A glycine, offering no side chain at all, lies in a helix of the binding site on this bacterial methyltransferase, with an aspartate, a valine, an isoleucine and a tyrosine close by. The binder is a 65-residue minibinder that meets the site mainly through four strands. All structures and binding effects described here are computed rather than measured.

Target sequence: MTSRHPSTRWWTEIARVLRAGGSYFAQHVGPATLWDLREHFLGPREHNGADQYAQVVRTCITDAGLEIVDLQMERLRVEFFDVGAVIYFLRKVIWFLPDFTVEGYHDRLRALHERIQAEGPFVTYSTRALIEARKPS

Starting binder sequence: QPPLAYSRIEFDENGRLALALFEDDNGGDDALVFYYDKNGEFQIKEFKTLKEAKEFVRKVKEARQ

Modelled complex:
Amino acid sequence: MTSRHPSTRWWTEIARVLRAGGSYFAQHVGPATLWDLREHFLGPREHNGADQYAQVVRTCITDAGLEIVDLQMERLRVEFFDVGAVIYFLRKVIWFLPDFTVEGYHDRLRALHERIQAEGPFVTYSTRALIEARKPS
Amino acid sequence: QPPLAYSRIEFDENGRLALALFEDDNGGDDALVFYYDKNGEFQIKEFKTLKEAKEFVRKVKEARQ
């Protein structure tokens, strides 16, 4: 017996639209992507590791009746060279920091700017899951 | 490829950012000005139009003279 997870609806839909013997191959946002940046704005937070995330994803895929061909976790170094780059990211990736506004986050943006000036580029890590799944014939 | 473009950037004699103007490139005409105010505090000011942002930059530069 497997529990439902927020991604269960996604995999159920993939299973529905794939032809028998069809394959799904994609990159998904991984666990704790850019976590150091999130913690800068929101303070310390707990998060799932790559192994726990992968186990949940595997369960969702198999519960949907799909076969796992491959699942790989990636972690890539990201550098933000100025607070402008961070603002651009937060405006484009709206799910990352809900309700972001420059005015509402002014003091934390200033703190980030001063940290970059004192310590160099802000380093964090983006995470991805590389997934290949297949629908049985 | 950086999606951000400074339309104007200036550095002080110590090589630190003194003034920068970003154009919003996500389909709007918003602009941001980054600067150190007269008290030495880093400020971010948002404008609804590039025209308003450029006028503010002019005023900041005049105040430094």
């Amino acid at each position: 017996m497997t529990s439902r997870h927020p991604s269960t609806r996604w995999w159920t839909e993939i299973a529905r639209v794939l032809r028998a013997g069809g394959s799904y191959f994609a990159q998904h946002v991984g666990p704790a992507t850019l976590w150091d940046l999130r913690e800068h704005f929101l303070g310390p937070r707990e998060h799932n590791g790559a192994d726990q995330y992968a186990q949940v994803v595997r369960t969702c895929i198999t519960d949907a009746g799909l076969e796992i061909v491959d699942l790989q976790m990636e972690r890539l170094r990201v550098e933000f060279f100025d607070v402008g780059a961070v603002i651009y990211f937060l405006r484009k990736v709206i799910w990352f920091l809900p309700d972001f506004t420059v005015e509402g986050y002014h003091d934390r943006l200033r703190a980030l700017h001063e940290r970059i000036q004192a310590e160099g580029p802000f380093v964090t890590y983006s995470t991805r899951a590389l997934i290949e799944a297949r629908k049985p014939s | 490829q950086p999606p951000l473009a400074y339309s104007r950037i200036e550095f002080d004699e110590n090589g630190r950012l003194a003034l920068a103007l970003f154009e919003d490139d996500n389909g709007g005409d918003d602009a941001l000005v980054f600067y150190y105010d007269k008290n030495g505090e880093f400020q971010i000011k948002e404008f609804k139009t590039l025209k308003e942002a450029k006028e503010f930059v002019r005023k900041v530069k005049e105040a430094r003279q």

The glycine is G84, and the target's site draws on two stretches, one from D82 to K92 and the other from V102 to Q117. Every residue numbered 82 or higher belongs to the target, and all lower numbers refer to the binder. Each mutant is compared with the working design, the best one up to that point.

## Mutant 1: F34V

Per the model, F34V moves binding downward relative to the starting design. F34, on the binder's third strand, rests against the target's V83, G84 and I87. With valine, the complex cannot be modelled reliably. The short, branched side chain may lack the reach to cover this nonpolar patch.

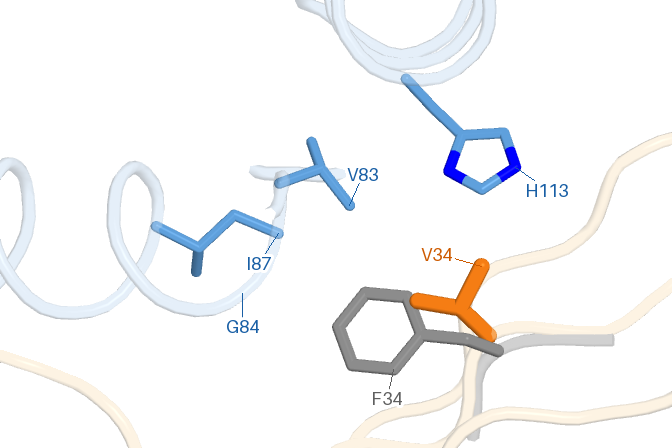
F34V is shown with target V83, G84, I87 and H113, with the old side chain gray, the new one orange and target residues blue. Throughout, dashed lines are the polar contacts of just the one model drawn; only those that persist from model to model count as bonds in the text.

## Mutant 2: F42Q

F42Q is predicted to disfavor binding strongly. On the fourth strand, F42 lies against the target's V83, R110 and H113, and its backbone hydrogen-bonds to R110. The mutant has no dependable placement, plausibly because a flexible polar amide replaces a broad nonpolar ring poorly.

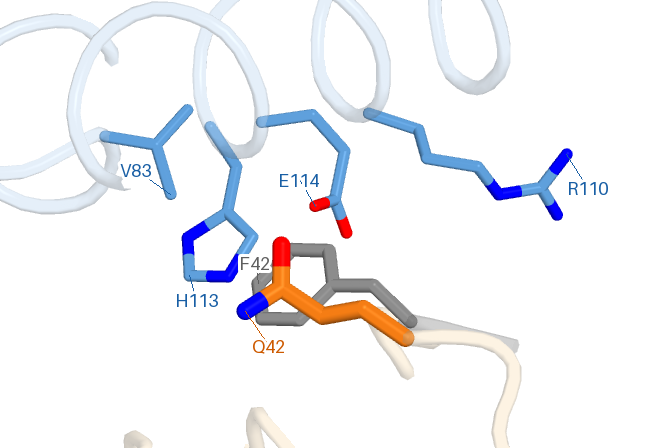
F42Q is overlaid on the earlier pose, with target V83, R110, H113 and E114.

## Mutant 3: K48D

Carrying K48D, the design is predicted to be a stronger binder, and it becomes the working design. Neither residue at this loop position holds a steady contact with the target. The binder shifts, bringing I9 against the target's D82 and G84, while P3 leaves Y88 and Y6 loses its hydrogen bond to D82. The charge reversal seems to act indirectly, and the contacts do not reveal how.

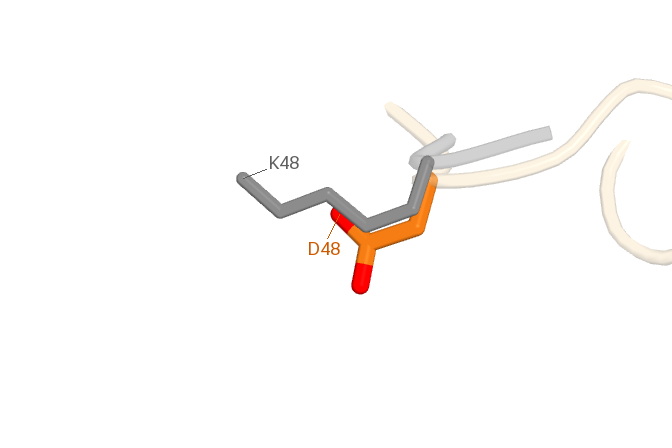
K48D is shown, with no target residue near enough to draw.

## Mutant 4: A18Q

The A18Q mutant is expected to bind less avidly than the working design. Position 18, on the second strand, has no lasting target contact as either residue. The binder moves so that L17 meets the target's H113 and I9 leaves G84. The exchange may be unfavorable, though its cause is unclear.

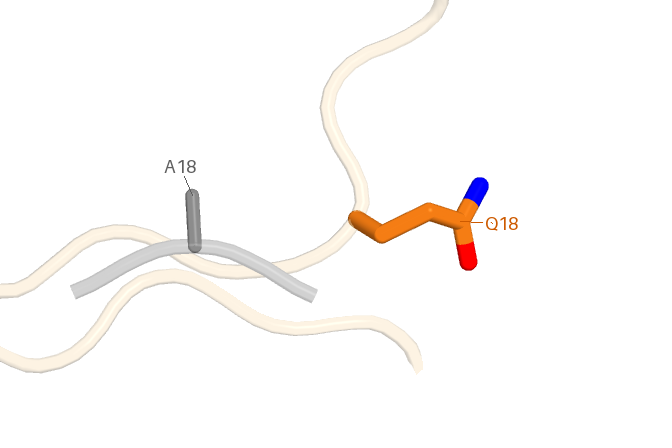
A18Q is shown with the old binder overlaid on the new pose and no target residue within drawing range.

## Mutant 5: D25Y

For D25Y, the prediction is much looser binding. D25 sits in a binder loop without a steady target contact, yet tyrosine leaves the binding arrangement uncertain. No lost contact explains this, although the aspartate may help to shape the loop.

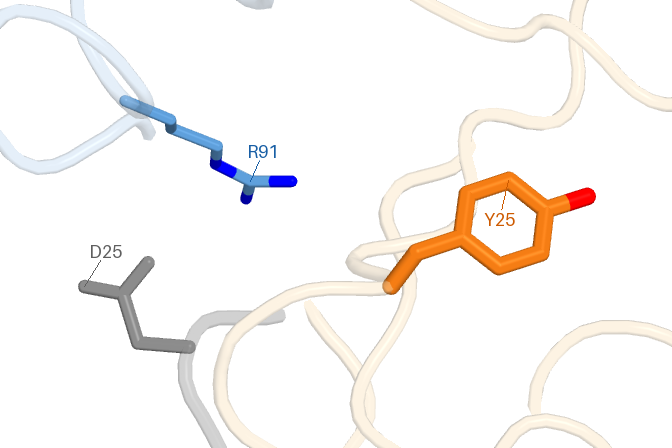
D25Y is overlaid on the earlier pose, with target R91.

## Mutant 6: F42M

Modelled binding falls sharply after F42M. Methionine keeps the nonpolar character of the ring that meets the target's V83, R110 and H113, but no reliable complex emerges. Taken with the glutamine result, this suggests that the flat, rigid shape matters as well as hydrophobicity.

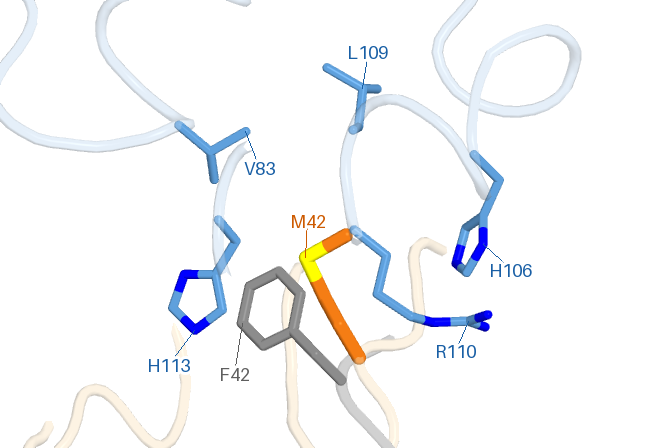
F42M is overlaid on the earlier pose, with target V83, H106, L109, R110 and H113.

## Mutant 7: F34Y

F34Y strongly disfavors binding in the model. In the working design, F34 touches the target's V83 and I87, and with tyrosine the binder cannot be placed with any certainty. The added hydroxyl may crowd the patch or be buried without a partner.

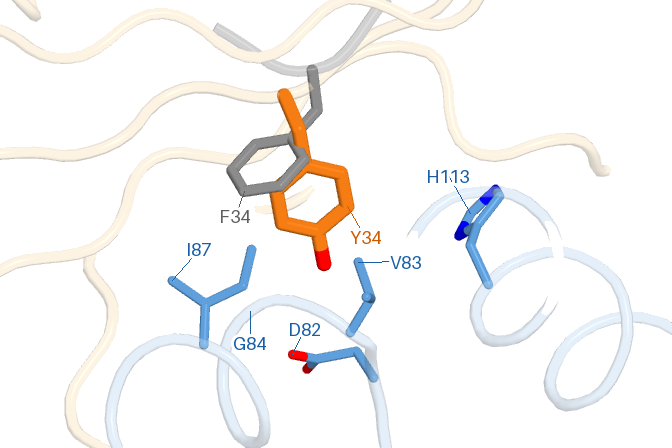
F34Y is shown with target D82, V83, G84, I87 and H113.

## Mutant 8: Y36R

With Y36R, the design is predicted to be a far weaker binder. Y36, on the third strand, hydrogen-bonds to the target's H113, whereas the arginine mutant yields no trustworthy complex. Arginine can also donate hydrogen bonds, but it lacks the ring and may bring unwelcome positive charge to a helix that carries R110.

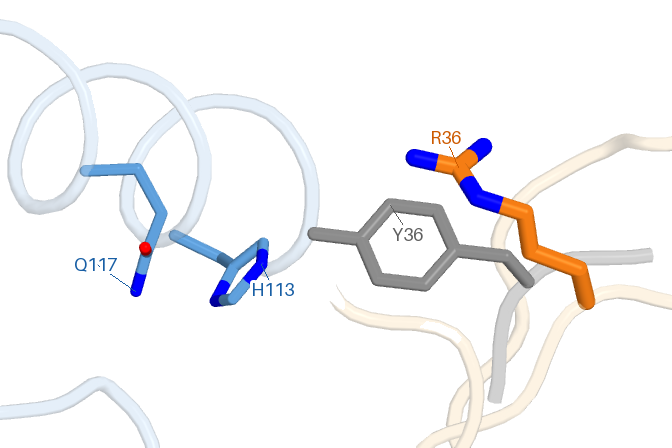
Y36R is shown with target H113 and Q117.

## Mutant 9: I9L

The I9L mutant should, by prediction, bind less avidly than the working design. From the first strand, I9 lies over the target's D82, V83 and G84. Leucine keeps no steady contact, and the binder shifts. The two residues are isomers, so the branch point probably matters, and isoleucine is also the better strand former.

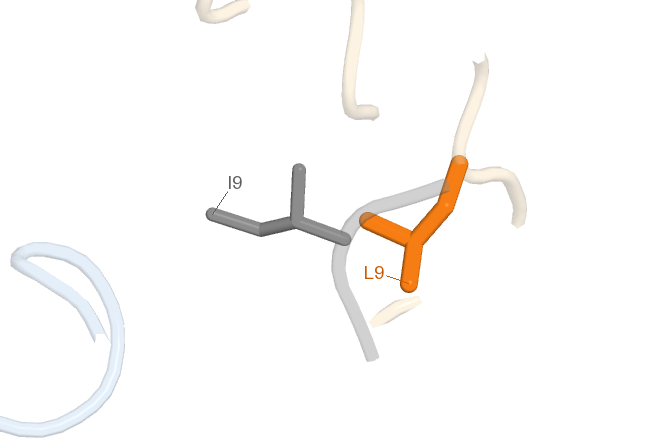
I9L is shown with the old binder overlaid on the new pose and no target residue close enough to appear.

## Mutant 10: L32N

Much looser binding is computed for L32N. L32, on the third strand, makes a hydrophobic contact with the target's I87, and with asparagine the pose is unresolved. An amide of similar size likely pays to shed its water and gains little from an isoleucine.

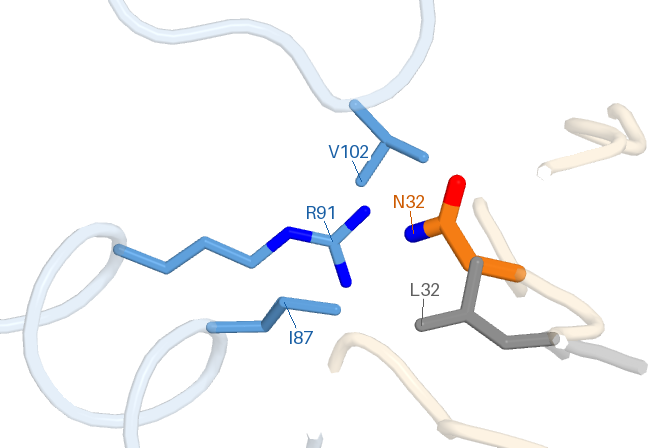
L32N is overlaid on the earlier pose, with target I87, R91 and V102.

## Mutant 11: F42A

Per the model, F42A sends binding steeply downward. Alanine removes the ring that meets the target's V83, R110 and H113, and no dependable complex remains. Glutamine, methionine and alanine all retain the backbone group that bonds to R110, which points to the ring as the missing feature.

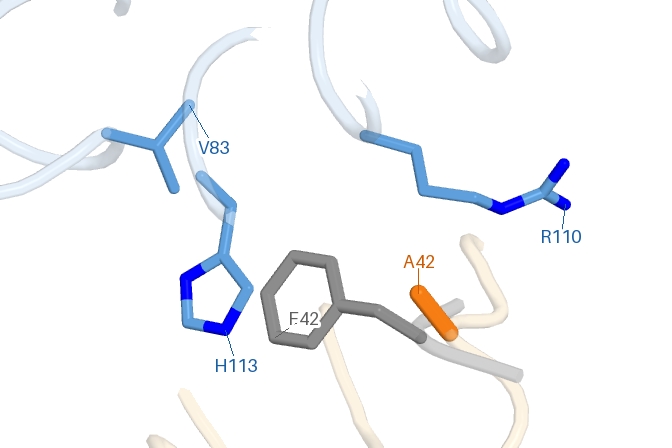
F42A is overlaid on the earlier pose, with target V83, R110 and H113.

## Mutant 12: A20F

A20F is predicted to favor binding and joins K48D in the working design. Alanine at this second-strand position has no steady target contact, while phenylalanine reaches D82 and G84. A glycine leaves the helix backbone exposed, which probably lets a flat ring come close.

The binder also shifts. L4 gains a backbone hydrogen bond to the target's Y88, Y6 regains its hydrogen bond to D82, and R8 forms a salt bridge with D82. In exchange, I9 leaves D82 and G84, and Y36 loses its hydrogen bond to H113.

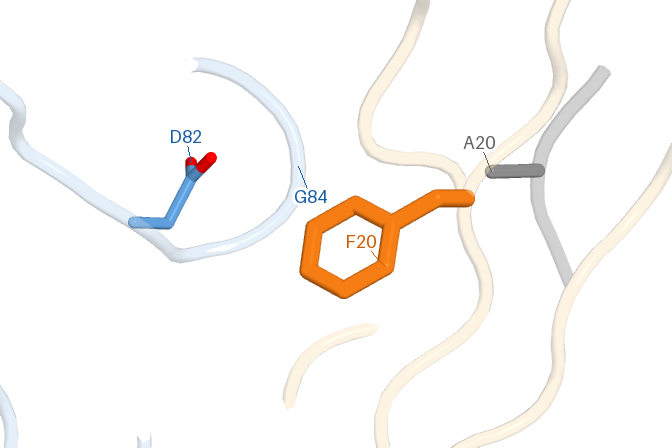
A20F is shown with target D82 and G84.

## Mutant 13: F22V

Carrying F22V, the design is expected to be a much weaker binder. F22, also on the second strand, spans the target's G84, I87 and Y88. The valine mutant has no reliable pose, presumably because so small a side chain cannot bridge successive turns of the helix.

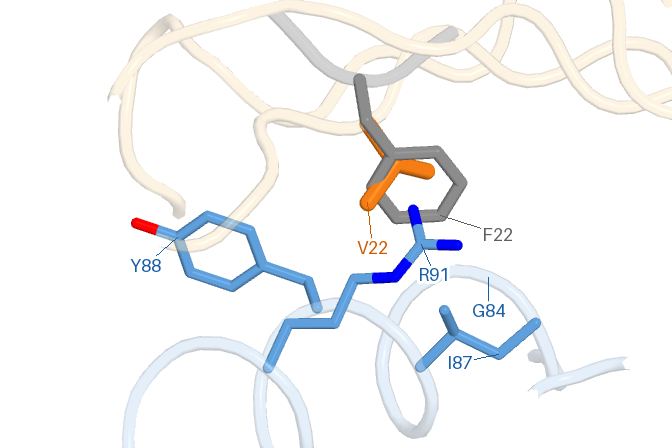
F22V is shown with target G84, I87, Y88 and R91.

## Mutant 14: A5S

The A5S mutant is predicted to bind about as well as the working design, which stays unchanged. Both residues at this first-strand position only graze the target's Y88, so the hydroxyl seems to matter little. A like-charge approach between the binder's E46 and the target's E103 disappears without evident benefit.

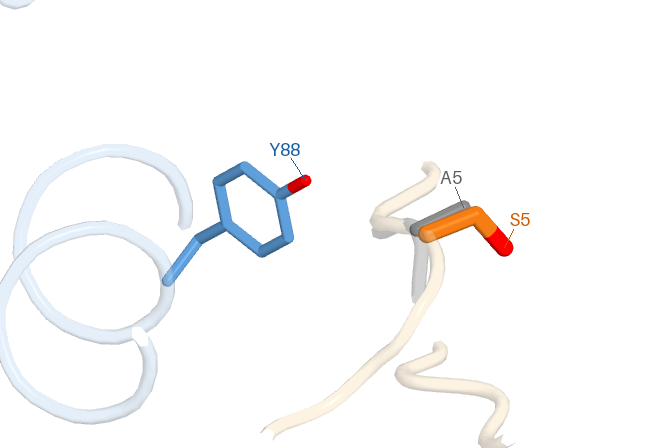
A5S is shown with target Y88.

## Mutant 15: F22Y

For F22Y, the prediction is tighter binding, and the substitution is carried forward. Tyrosine keeps the ring's contacts with the target's G84, I87 and Y88 and adds a hydrogen bond to the G84 backbone. The binder's F20 also gains contact with V83. Unlike the hydroxyl tried at position 34, this one has an identifiable partner, which may account for the gain.

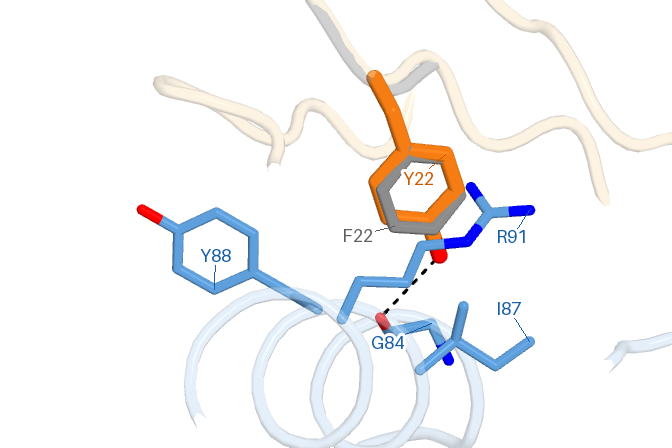
F22Y is shown with target G84, I87, Y88 and R91.

## Mutant 16: A18Q

Modelled binding drops sharply when A18Q is made in the current working design. Again, neither residue contacts the target steadily. The binder's E46 gains a salt bridge with R91, but P3 leaves R91, L4 loses its backbone hydrogen bond to Y88, and F11 leaves H113. In both backgrounds, glutamine appears to disturb the interface indirectly.

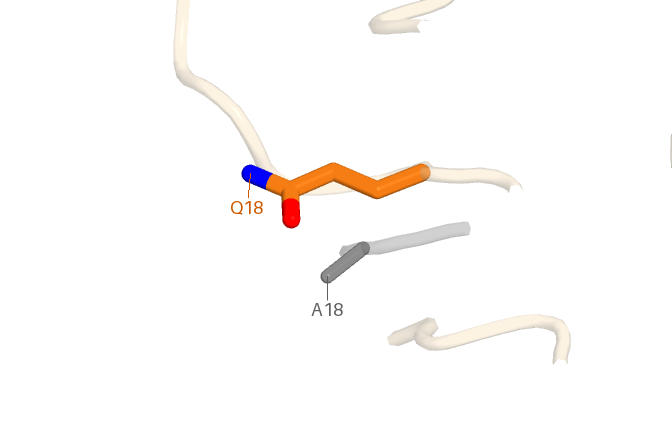
A18Q is shown, with no target residue near enough to draw.

## Mutant 17: F34L

F34L favors binding in the model and is kept. Phenylalanine touches the target's V83 and I87, whereas leucine lies against H113. The binder's Y36 also settles against H113 and F42 against L109, while F11 leaves H113 and Q117, and F20 leaves D82. Leucine, longer than valine and without tyrosine's bulk or hydroxyl, may let these neighbors fit better. The other two were tried before A20F and F22Y, however, so the preference could depend on those substitutions.

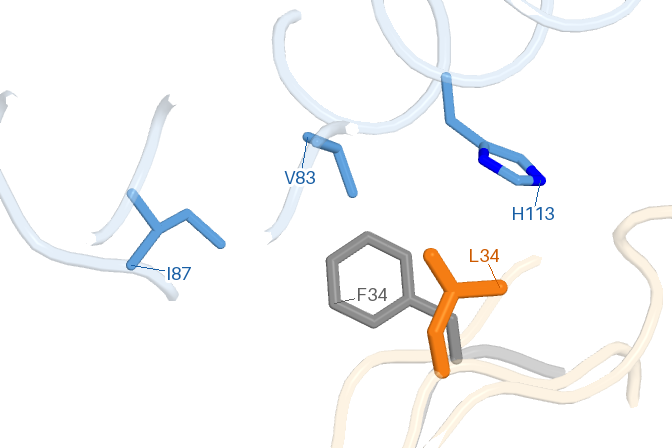
F34L is shown with target V83, I87 and H113.

## The final design

The best design overall combines A20F, F22Y, F34L and K48D. It is predicted to bind far better than the starting design, with a confidently modelled interface.

Final binder sequence: QPPLAYSRIEFDENGRLALFLYEDDNGGDDALVLYYDKNGEFQIKEFDTLKEAKEFVRKVKEARQ

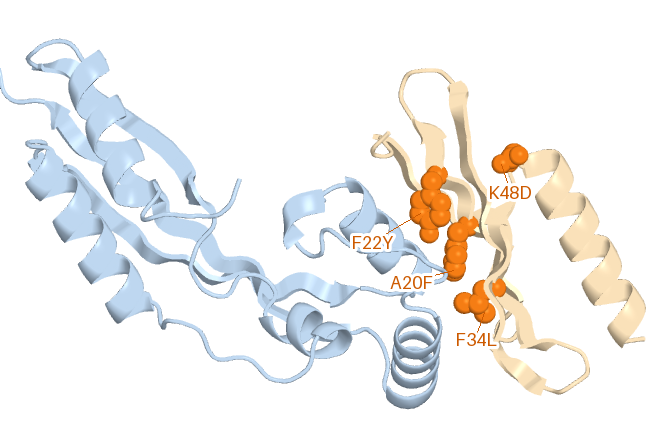
The whole final complex has the target in pale blue, the binder in pale orange and side chains that differ from the start as orange spheres.

## What the target wants

Around the target's G84, the predictions favor aromatic rings: F20 over V83 and G84, and Y22 against I87 and Y88 with a hydrogen bond to the G84 backbone. Nonpolar L32 covers I87. On the helix bearing H113, they favor phenylalanine at binder position 42, which meets H106, L109, R110 and H113. Beside it, L34 and Y36 lie against H113, and Y36 hydrogen-bonds to E114.

The final model also pairs the target's D82 with the binder's Y6 and R8, forms salt bridges from R91 to D30 and E46, and sets I44 against V102 and L109. These binder positions were never varied, so their importance is untested.

The predictions disfavor losing the ring at position 22, 36 or 42, asparagine at 32, and, in the backgrounds tried, valine or tyrosine at 34 and leucine at 9. Positions without steady target contact also count: the model prefers aspartate to lysine at 48, alanine to glutamine at 18, and aspartate to tyrosine at 25.